Q: How does a binder grip a site made of short strands and acidic loops, where it must satisfy backbone hydrogen bonds and cover scattered hydrophobic side chains? The target is a DapH/DapD/GlmU-related protein from Eggerthellaceae.

Target: EDSVIGPDSRLTDTTVGCGCVVDETVAVEAQIDDGATCGPRAYLRPAAHLCEGAKAGTHVEIKKSTVGKGSRVPHLSYIGDTTIGEDVNVGAGSITCNYDGKKKHATTIGDGAFIGSDTMMVAPVNIGAGAIIGAGSCITKDVAPDALALTRPEQREIPGWAAKKRERQE

Starting minibinder, 81 residues: GPPPSQYIRAPKDGPITINTDKDGDVTIKIPTKDPDAVKVSLDGEENYDVEKEVKPASSSSSDGDKKVVTFRFKRKNHHHH

Folding the sequences together gives this model.
Amino acid sequence: EDSVIGPDSRLTDTTVGCGCVVDETVAVEAQIDDGATCGPRAYLRPAAHLCEGAKAGTHVEIKKSTVGKGSRVPHLSYIGDTTIGEDVNVGAGSITCNYDGKKKHATTIGDGAFIGSDTMMVAPVNIGAGAIIGAGSCITKDVAPDALALTRPEQREIPGWAAKKRERQE
Amino acid sequence: GPPPSQYIRAPKDGPITINTDKDGDVTIKIPTKDPDAVKVSLDGEENYDVEKEVKPASSSSSDGDKKVVTFRFKRKNHHHH
């Protein structure tokens, strides 16, 4: 199967395997293995490595990180200083918080983990194989294999609030 | 400046490498058993001198049909003395 790069991709010092689609992607000093897909509007920074069949989708930035075989980072995420195992799904809007103002810190995500949308992973942190992270979580401590981890504020609803606000301001 | 936008379509015969040197020259290497099926273009390629080279992938007999197509895009230099 053919590999297709571009037409609007800009690759520098980058290797692209067979059967890849690299669509509207900027990549620098990156490695894109067989069957991997990127873009549109992905940004692969130095030492980004998309393993066989991996995906870095739209508005995804990858830096000094490995995305393991079959793993997907499909939407609106920043992955830095991270090792992602095989068959992981990283939910949309997730961030590896790899810089604390002084140093960069690493994250690992074990095989088969499922990272819920809008997860903050505060490095250093290790997420065990098969773990499930609930959407919207801020993960600051290691998660055991096959565990469910989540952080959630209590949902509060004040009925009619917006209507009453309009009435008070008229 | 940023490297030029690239469009590459190639048969599945091995990894494609794209390198840019310190002068802004771009080298694209495409391993393939079908050199005539390789398509490469760059935005602004009229500003480059283009060399295309087809060589055996290795001296190995097991890869006798496999070639490496190398495109070298050298930025045009105007020597005014």

A: In the model, two binder strands pair with the target's backbone, laying binder Ile8 and Ile16 against target Ile5, and binder Ile18 against target Leu11. All structures and binding outcomes here are predicted rather than measured. Each design is made from, and compared with, the best so far, called the reference.

Q: Binder Ile16 also pairs with the backbone of target Val16. Would Ile16Leu make binding worse or better?

A: Far worse, in the prediction, with no reliable pose. Isoleucine's beta branch may both favor the strand and fit target Ile5 better.

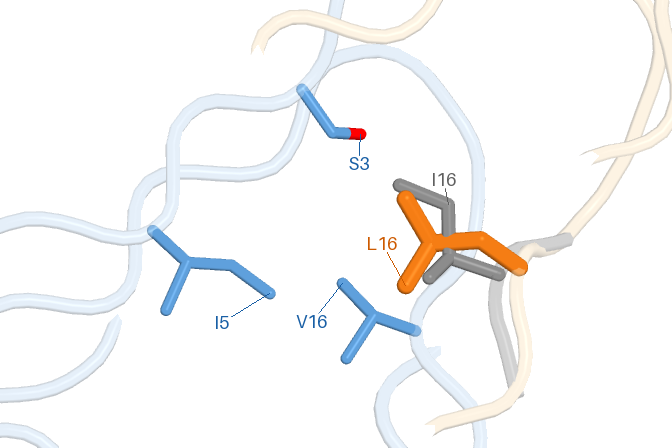
Ile16Leu near target Ser3, Ile5 and Val16, with the old side chain gray, the new one orange and target residues blue. In every panel, a dashed line is a polar contact in that particular model; the text counts only contacts that most of the models share.

Q: Binder Gly14, in a loop, grazes target Val16 and Cys18. Does Gly14Asp improve on the reference?

A: No, predicted binding declines sharply, and no convincing complex forms. The loop may need glycine's flexibility, or the acidic target may repel aspartate.

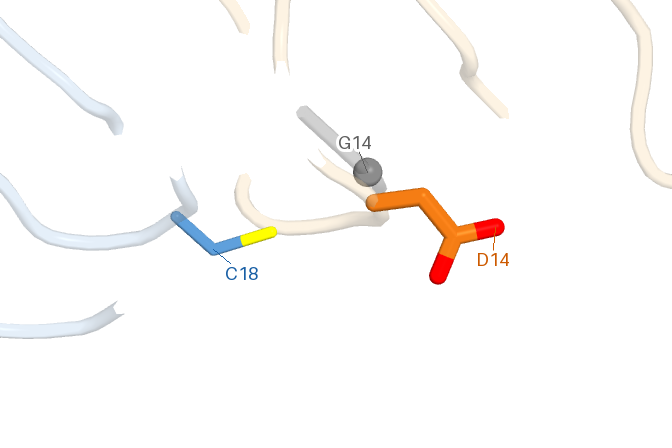
Gly14Asp beside target Cys18.

Q: Binder Pro3 skims target Arg10 and Thr12, while binder Arg9 forms a salt bridge with target Asp2 and rests on Val4. What does Pro3Gln/Arg9Val do?

A: It severely impairs modelled binding, leaving the placement uncertain. Losing the salt bridge could matter, but neither substitution is isolated.

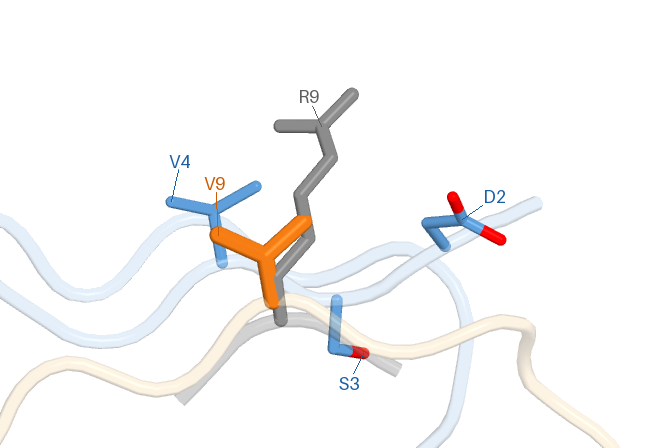
Arg9Val near target Asp2, Ser3 and Val4.

Q: In the binder's loops, Ser5 contacts target Asp8, and Pro15 brushes target Thr15 through Cys18. Is binding lost with Ser5Thr/Pro15Met?

A: Yes, predicted binding falls steeply, with no dependable pose. Both substitutions add bulk, but the contacts do not reveal which hurts.

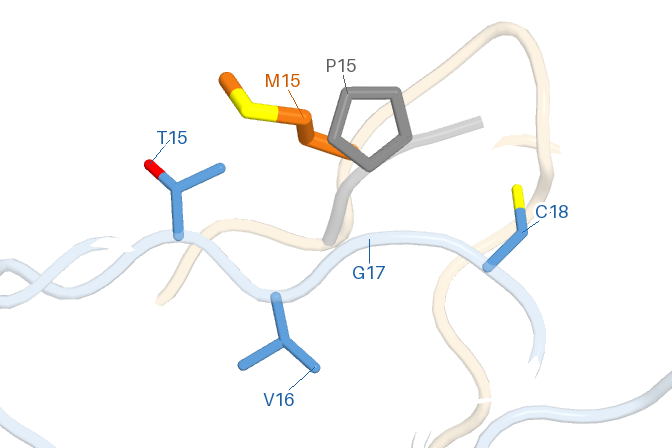
Pro15Met overlaid on the reference pose, near target Thr15 through Cys18.

Q: Binder Ala10, in the first strand, pairs with the backbone of target Ser3. Tell me if Ala10Arg compromises binding.

A: Yes, badly, according to the prediction, which cannot place the binder confidently. A long side chain may not fit where the backbones meet.

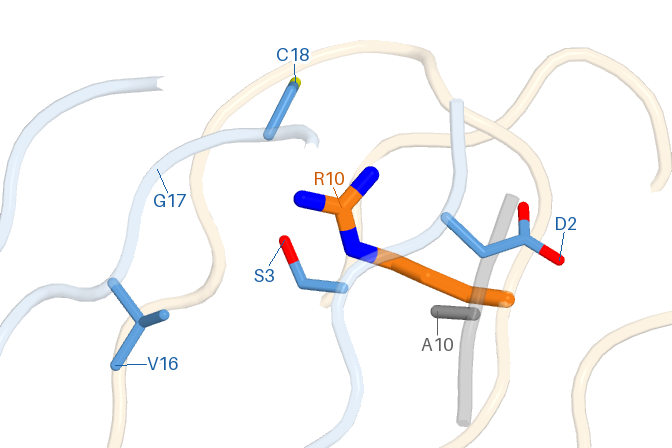
Ala10Arg among target Asp2, Ser3, Val16 and Cys18.

Q: Binder Gln6 hydrogen-bonds to the backbone of target Ser9 and Leu11 and lies against Arg10 and Leu11. Binder Tyr7 covers target Gly6 and Pro7. Would Gln6Arg/Tyr7Phe be better or worse?

A: Much worse, as modelled, and the pose is unresolved. Arginine might disrupt glutamine's bonding or repel target Arg10, though losing tyrosine's hydroxyl could also count.

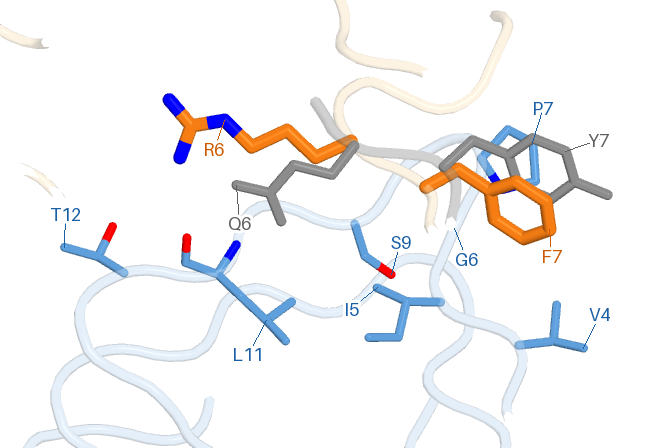
Gln6Arg/Tyr7Phe overlaid on the reference pose, near target Gly6, Pro7, Ser9 and Leu11.

Q: Returning to binder Ser5, against target Asp8, does Ser5Ala improve binding?

A: Yes, predicted binding improves, and this becomes the reference. Ala5 contacts both target Asp8 and Arg10, and binder Pro3 gains a backbone hydrogen bond to that arginine. The small methyl group may help this loop settle against the target.

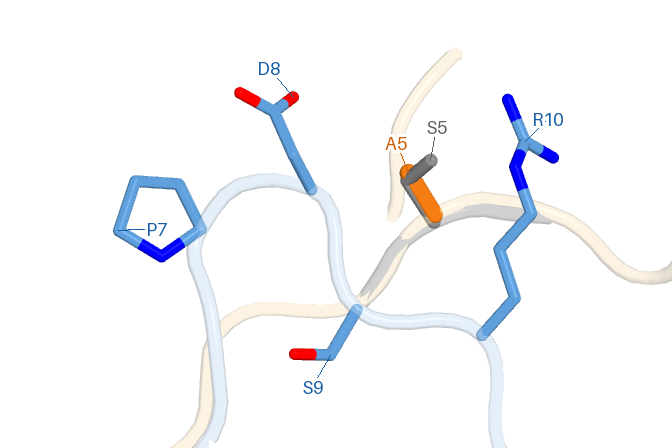
Ser5Ala beside target Pro7 through Arg10.

Q: Binder Arg75, in the sixth strand, makes no lasting target contact. Explain what Arg75Pro does.

A: It impairs computed binding. Pro75 makes no lasting contact either, so the interface offers no explanation. Proline lacks a backbone amide hydrogen and may disturb the binder's own sheet.

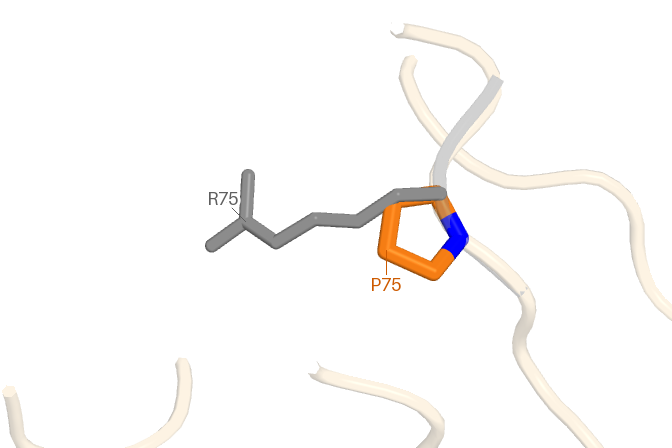
Arg75Pro, with no target residue close enough to draw.

Q: Binder Gly14 sits near target Cys18, while binder Asp65, in another loop, has no regular target partner. Is binding lost with Gly14Asp/Asp65Gly?

A: Yes, it is predicted to drop heavily, with no trustworthy pose. Gly14Asp does similar damage alone, so it may suffice here; the effect of Asp65Gly is unknown.

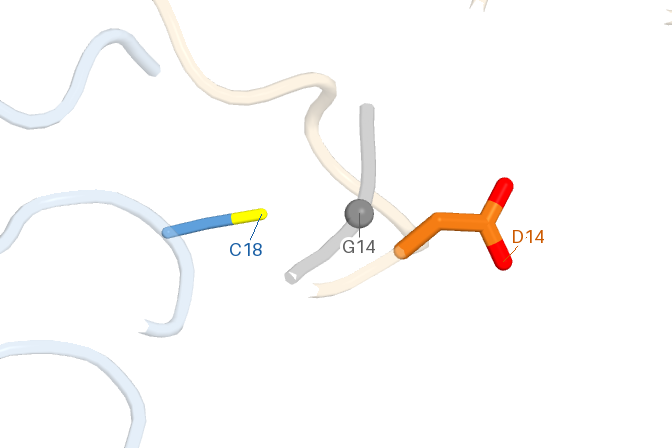
Gly14Asp next to target Cys18.

Q: Binder Pro11, just past the first strand, only grazes target Asp2. Does Pro11Met compromise binding?

A: Yes, severely in the model, which finds no clear docking position. So faint a contact hardly explains that; proline's rigidity may shape the loop.

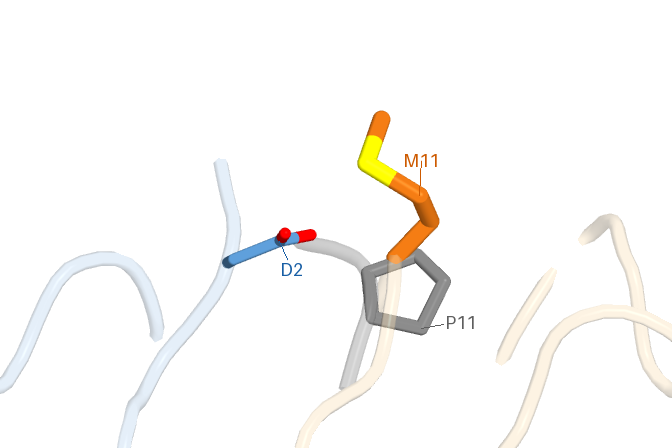
Pro11Met near target Asp2.

Q: Binder Ala5 touches target Asp8 and Arg10, and binder Asn19, in the second strand, hydrogen-bonds to target Asp13. Would Ala5Ser/Asn19Lys help or hurt?

A: It is predicted to hurt greatly, and no firm pose emerges despite lysine's favorable charge. The starting design docks with Ser5, which casts suspicion on Lys19 without isolating it.

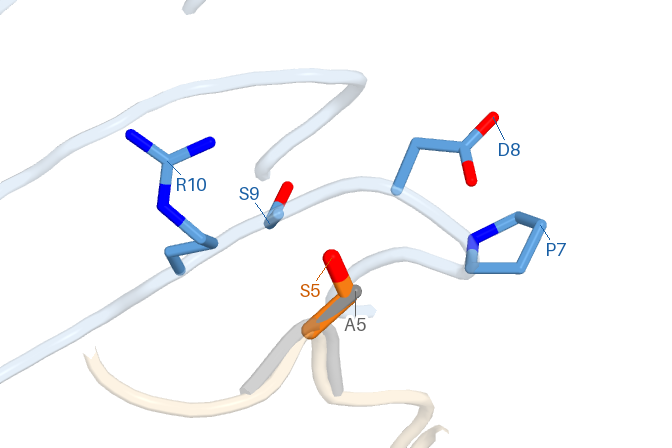
Ala5Ser beside target Pro7 through Arg10.

Q: Asn19Met alone replaces that same partner of target Asp13. Is binding improved over the reference?

A: No, expected binding declines sharply. Met19 lies against target Asp13 without the hydrogen bond. In this reference, trading a polar bond for nonpolar contact with a carboxylate appears costly.

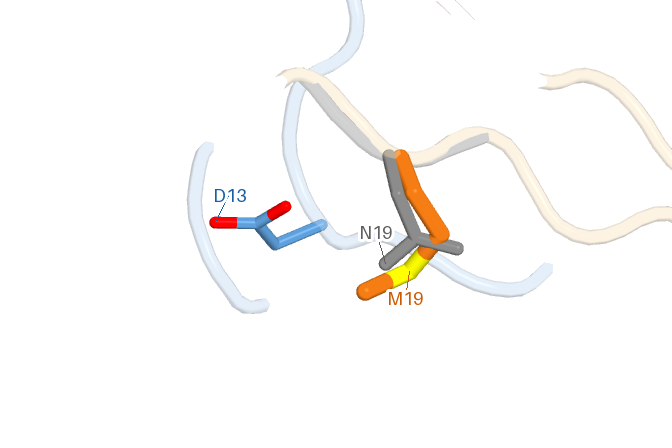
Asn19Met beside target Asp13.

Q: Binder Pro15 lightly touches target Thr15 through Gly17, and binder Thr17, in the second strand, rests on target Thr15. What does Pro15Lys/Thr17Ile do?

A: It greatly enhances predicted binding and becomes the reference. Lys15 lies against target Gly17, Ile17 only brushes target Thr14 and Thr15, and binder Arg9 no longer rests on target Val4. Lysine may suit the acidic target and isoleucine may stabilize the strand, but neither can be credited separately.

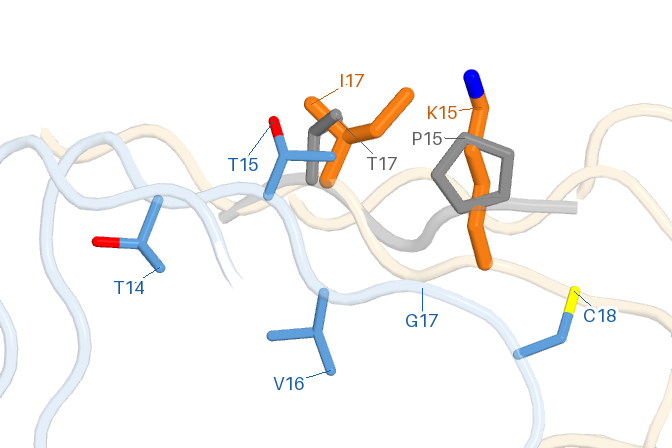
Pro15Lys/Thr17Ile along target Thr14 through Cys18.

Q: Binder Lys12, in a loop, contacts target Glu1 and makes a backbone hydrogen bond to Asp2. Binder Ile18 covers target Leu11 and pairs with Asp13 and Thr14. Is binding lost with Lys12Gly/Ile18Leu?

A: Yes, modelled binding falls steeply and the placement becomes unreliable. Glycine removes a positive charge near target acids, and leucine reshapes a hydrophobic contact; either could be responsible.

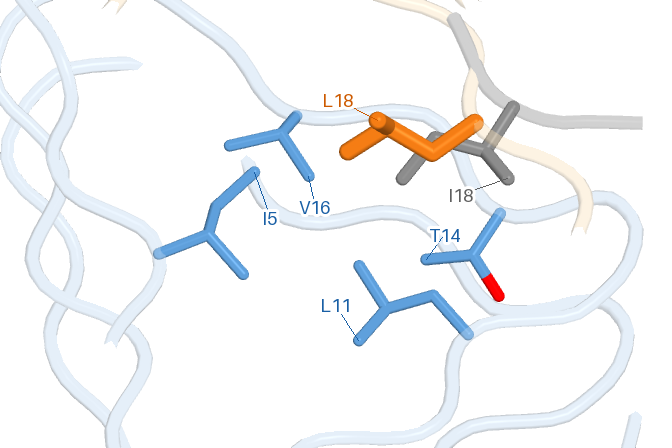
Ile18Leu among target Ile5, Leu11, Thr14 and Val16.

Q: Binder Ala5 still contacts target Asp8 and Arg10, while binder Asn19 now only grazes target Asp13. Tell me if Ala5Ser/Asn19Leu compromises binding.

A: No, predicted binding is about the same, and the reference stays. Ser5 skims target Pro7 through Arg10, and Leu19 grazes target Asp13. Binder Pro3 loses its hydrogen bond to target Arg10, while binder Thr20 gains contact with target Thr12. Asn19 may be easier to replace once its hydrogen bond is already absent.

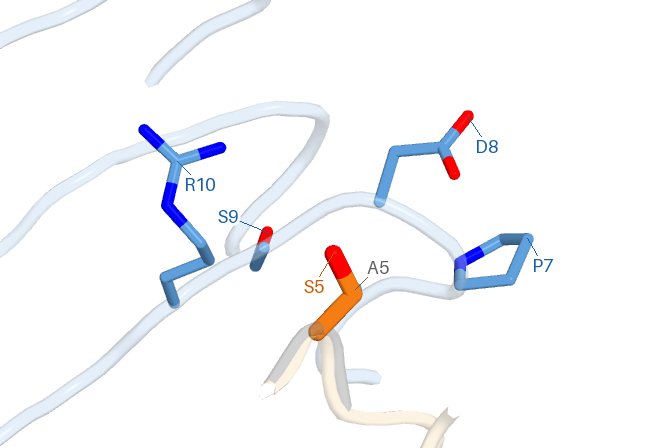
Ala5Ser near target Pro7 through Arg10.

Q: With binder Lys12 against target Glu1 and Asp2, would Lys12Arg be worse or better?

A: Neither, by prediction, so the reference keeps lysine. Arg12 retains both contacts, suggesting that either long, positive side chain serves. Binder Arg9 gains contact and a salt bridge with target Asp2, without evident benefit.

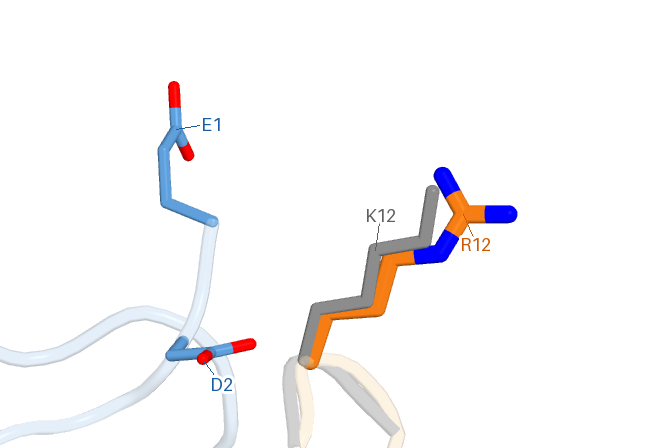
Lys12Arg beside target Glu1 and Asp2.

Q: Binder Lys15 rests on target Gly17. Does Lys15Tyr improve binding?

A: No, computed binding declines drastically, with no credible pose. The ring may be too bulky for this loop, and the lost charge may matter too.

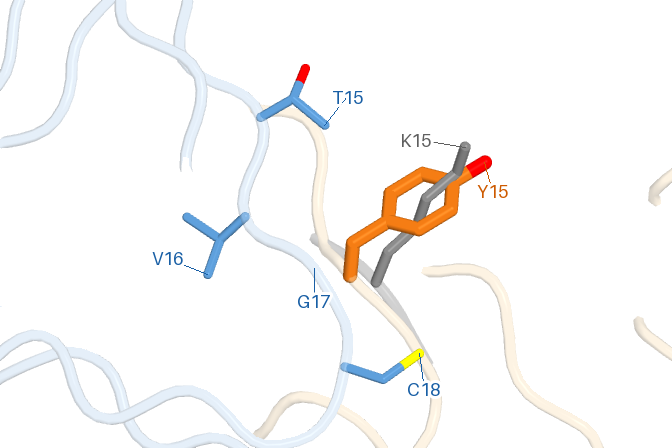
Lys15Tyr overlaid on the reference pose, near target Thr15 through Cys18.

Q: Binder Tyr7 lies over target Gly6 and Pro7. What does Tyr7Arg do to binding?

A: It strongly impairs predicted binding, leaving no well-defined complex. An aromatic face probably covers the glycine and proline better than a flexible, charged chain.

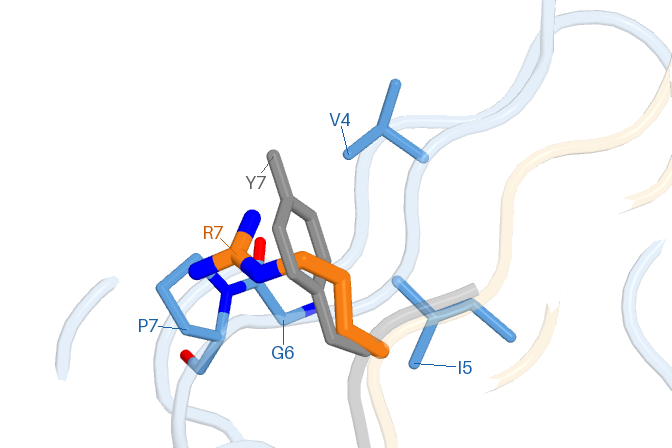
Tyr7Arg overlaid on the reference pose, near target Val4 through Pro7.

Q: Which design is best overall?

A: The one carrying Ser5Ala/Pro15Lys/Thr17Ile, which is predicted to bind far better than the start and has a confidently modelled interface.

Its sequence: GPPPAQYIRAPKDGKIIINTDKDGDVTIKIPTKDPDAVKVSLDGEENYDVEKEVKPASSSSSDGDKKVVTFRFKRKNHHHH

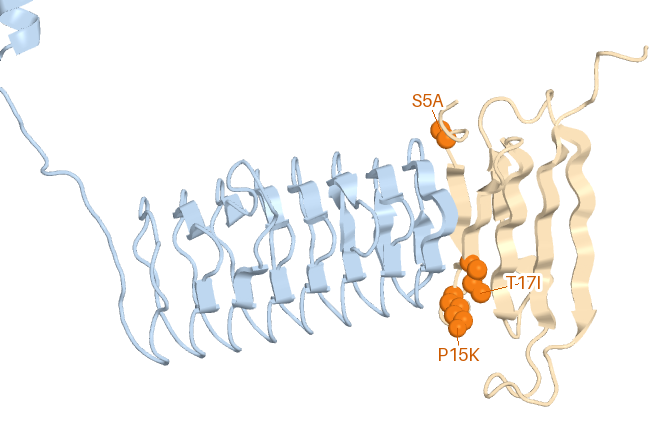
The whole final complex, with the target pale blue, the binder pale orange and side chains that differ from the start as orange spheres.

Q: What does this target want from a binder?

A: The predictions favor backbone pairing through binder Gln6, Ile8 and Ala10 in one strand and Ile16 and Ile18 in the other, with Thr20 adding a backbone bond to target Asp13. They favor isoleucines over target Ile5 and Leu11, tyrosine over target Gly6 and Pro7, and small alanines at binder positions 5 and 10. On the binder, they also favor lysine or arginine at 12, Lys15 together with Ile17, and keeping Pro11 and Gly14 in the connecting loop.

They argue against leucine at binder position 16, arginine at 7 or 10, aspartate at 14, tyrosine at 15, proline in the sixth strand, and replacing Asn19 while it hydrogen-bonds to target Asp13. Although the site is acidic, adding positive charge is no general route to better predicted binding; local shape and backbone fit appear to come first.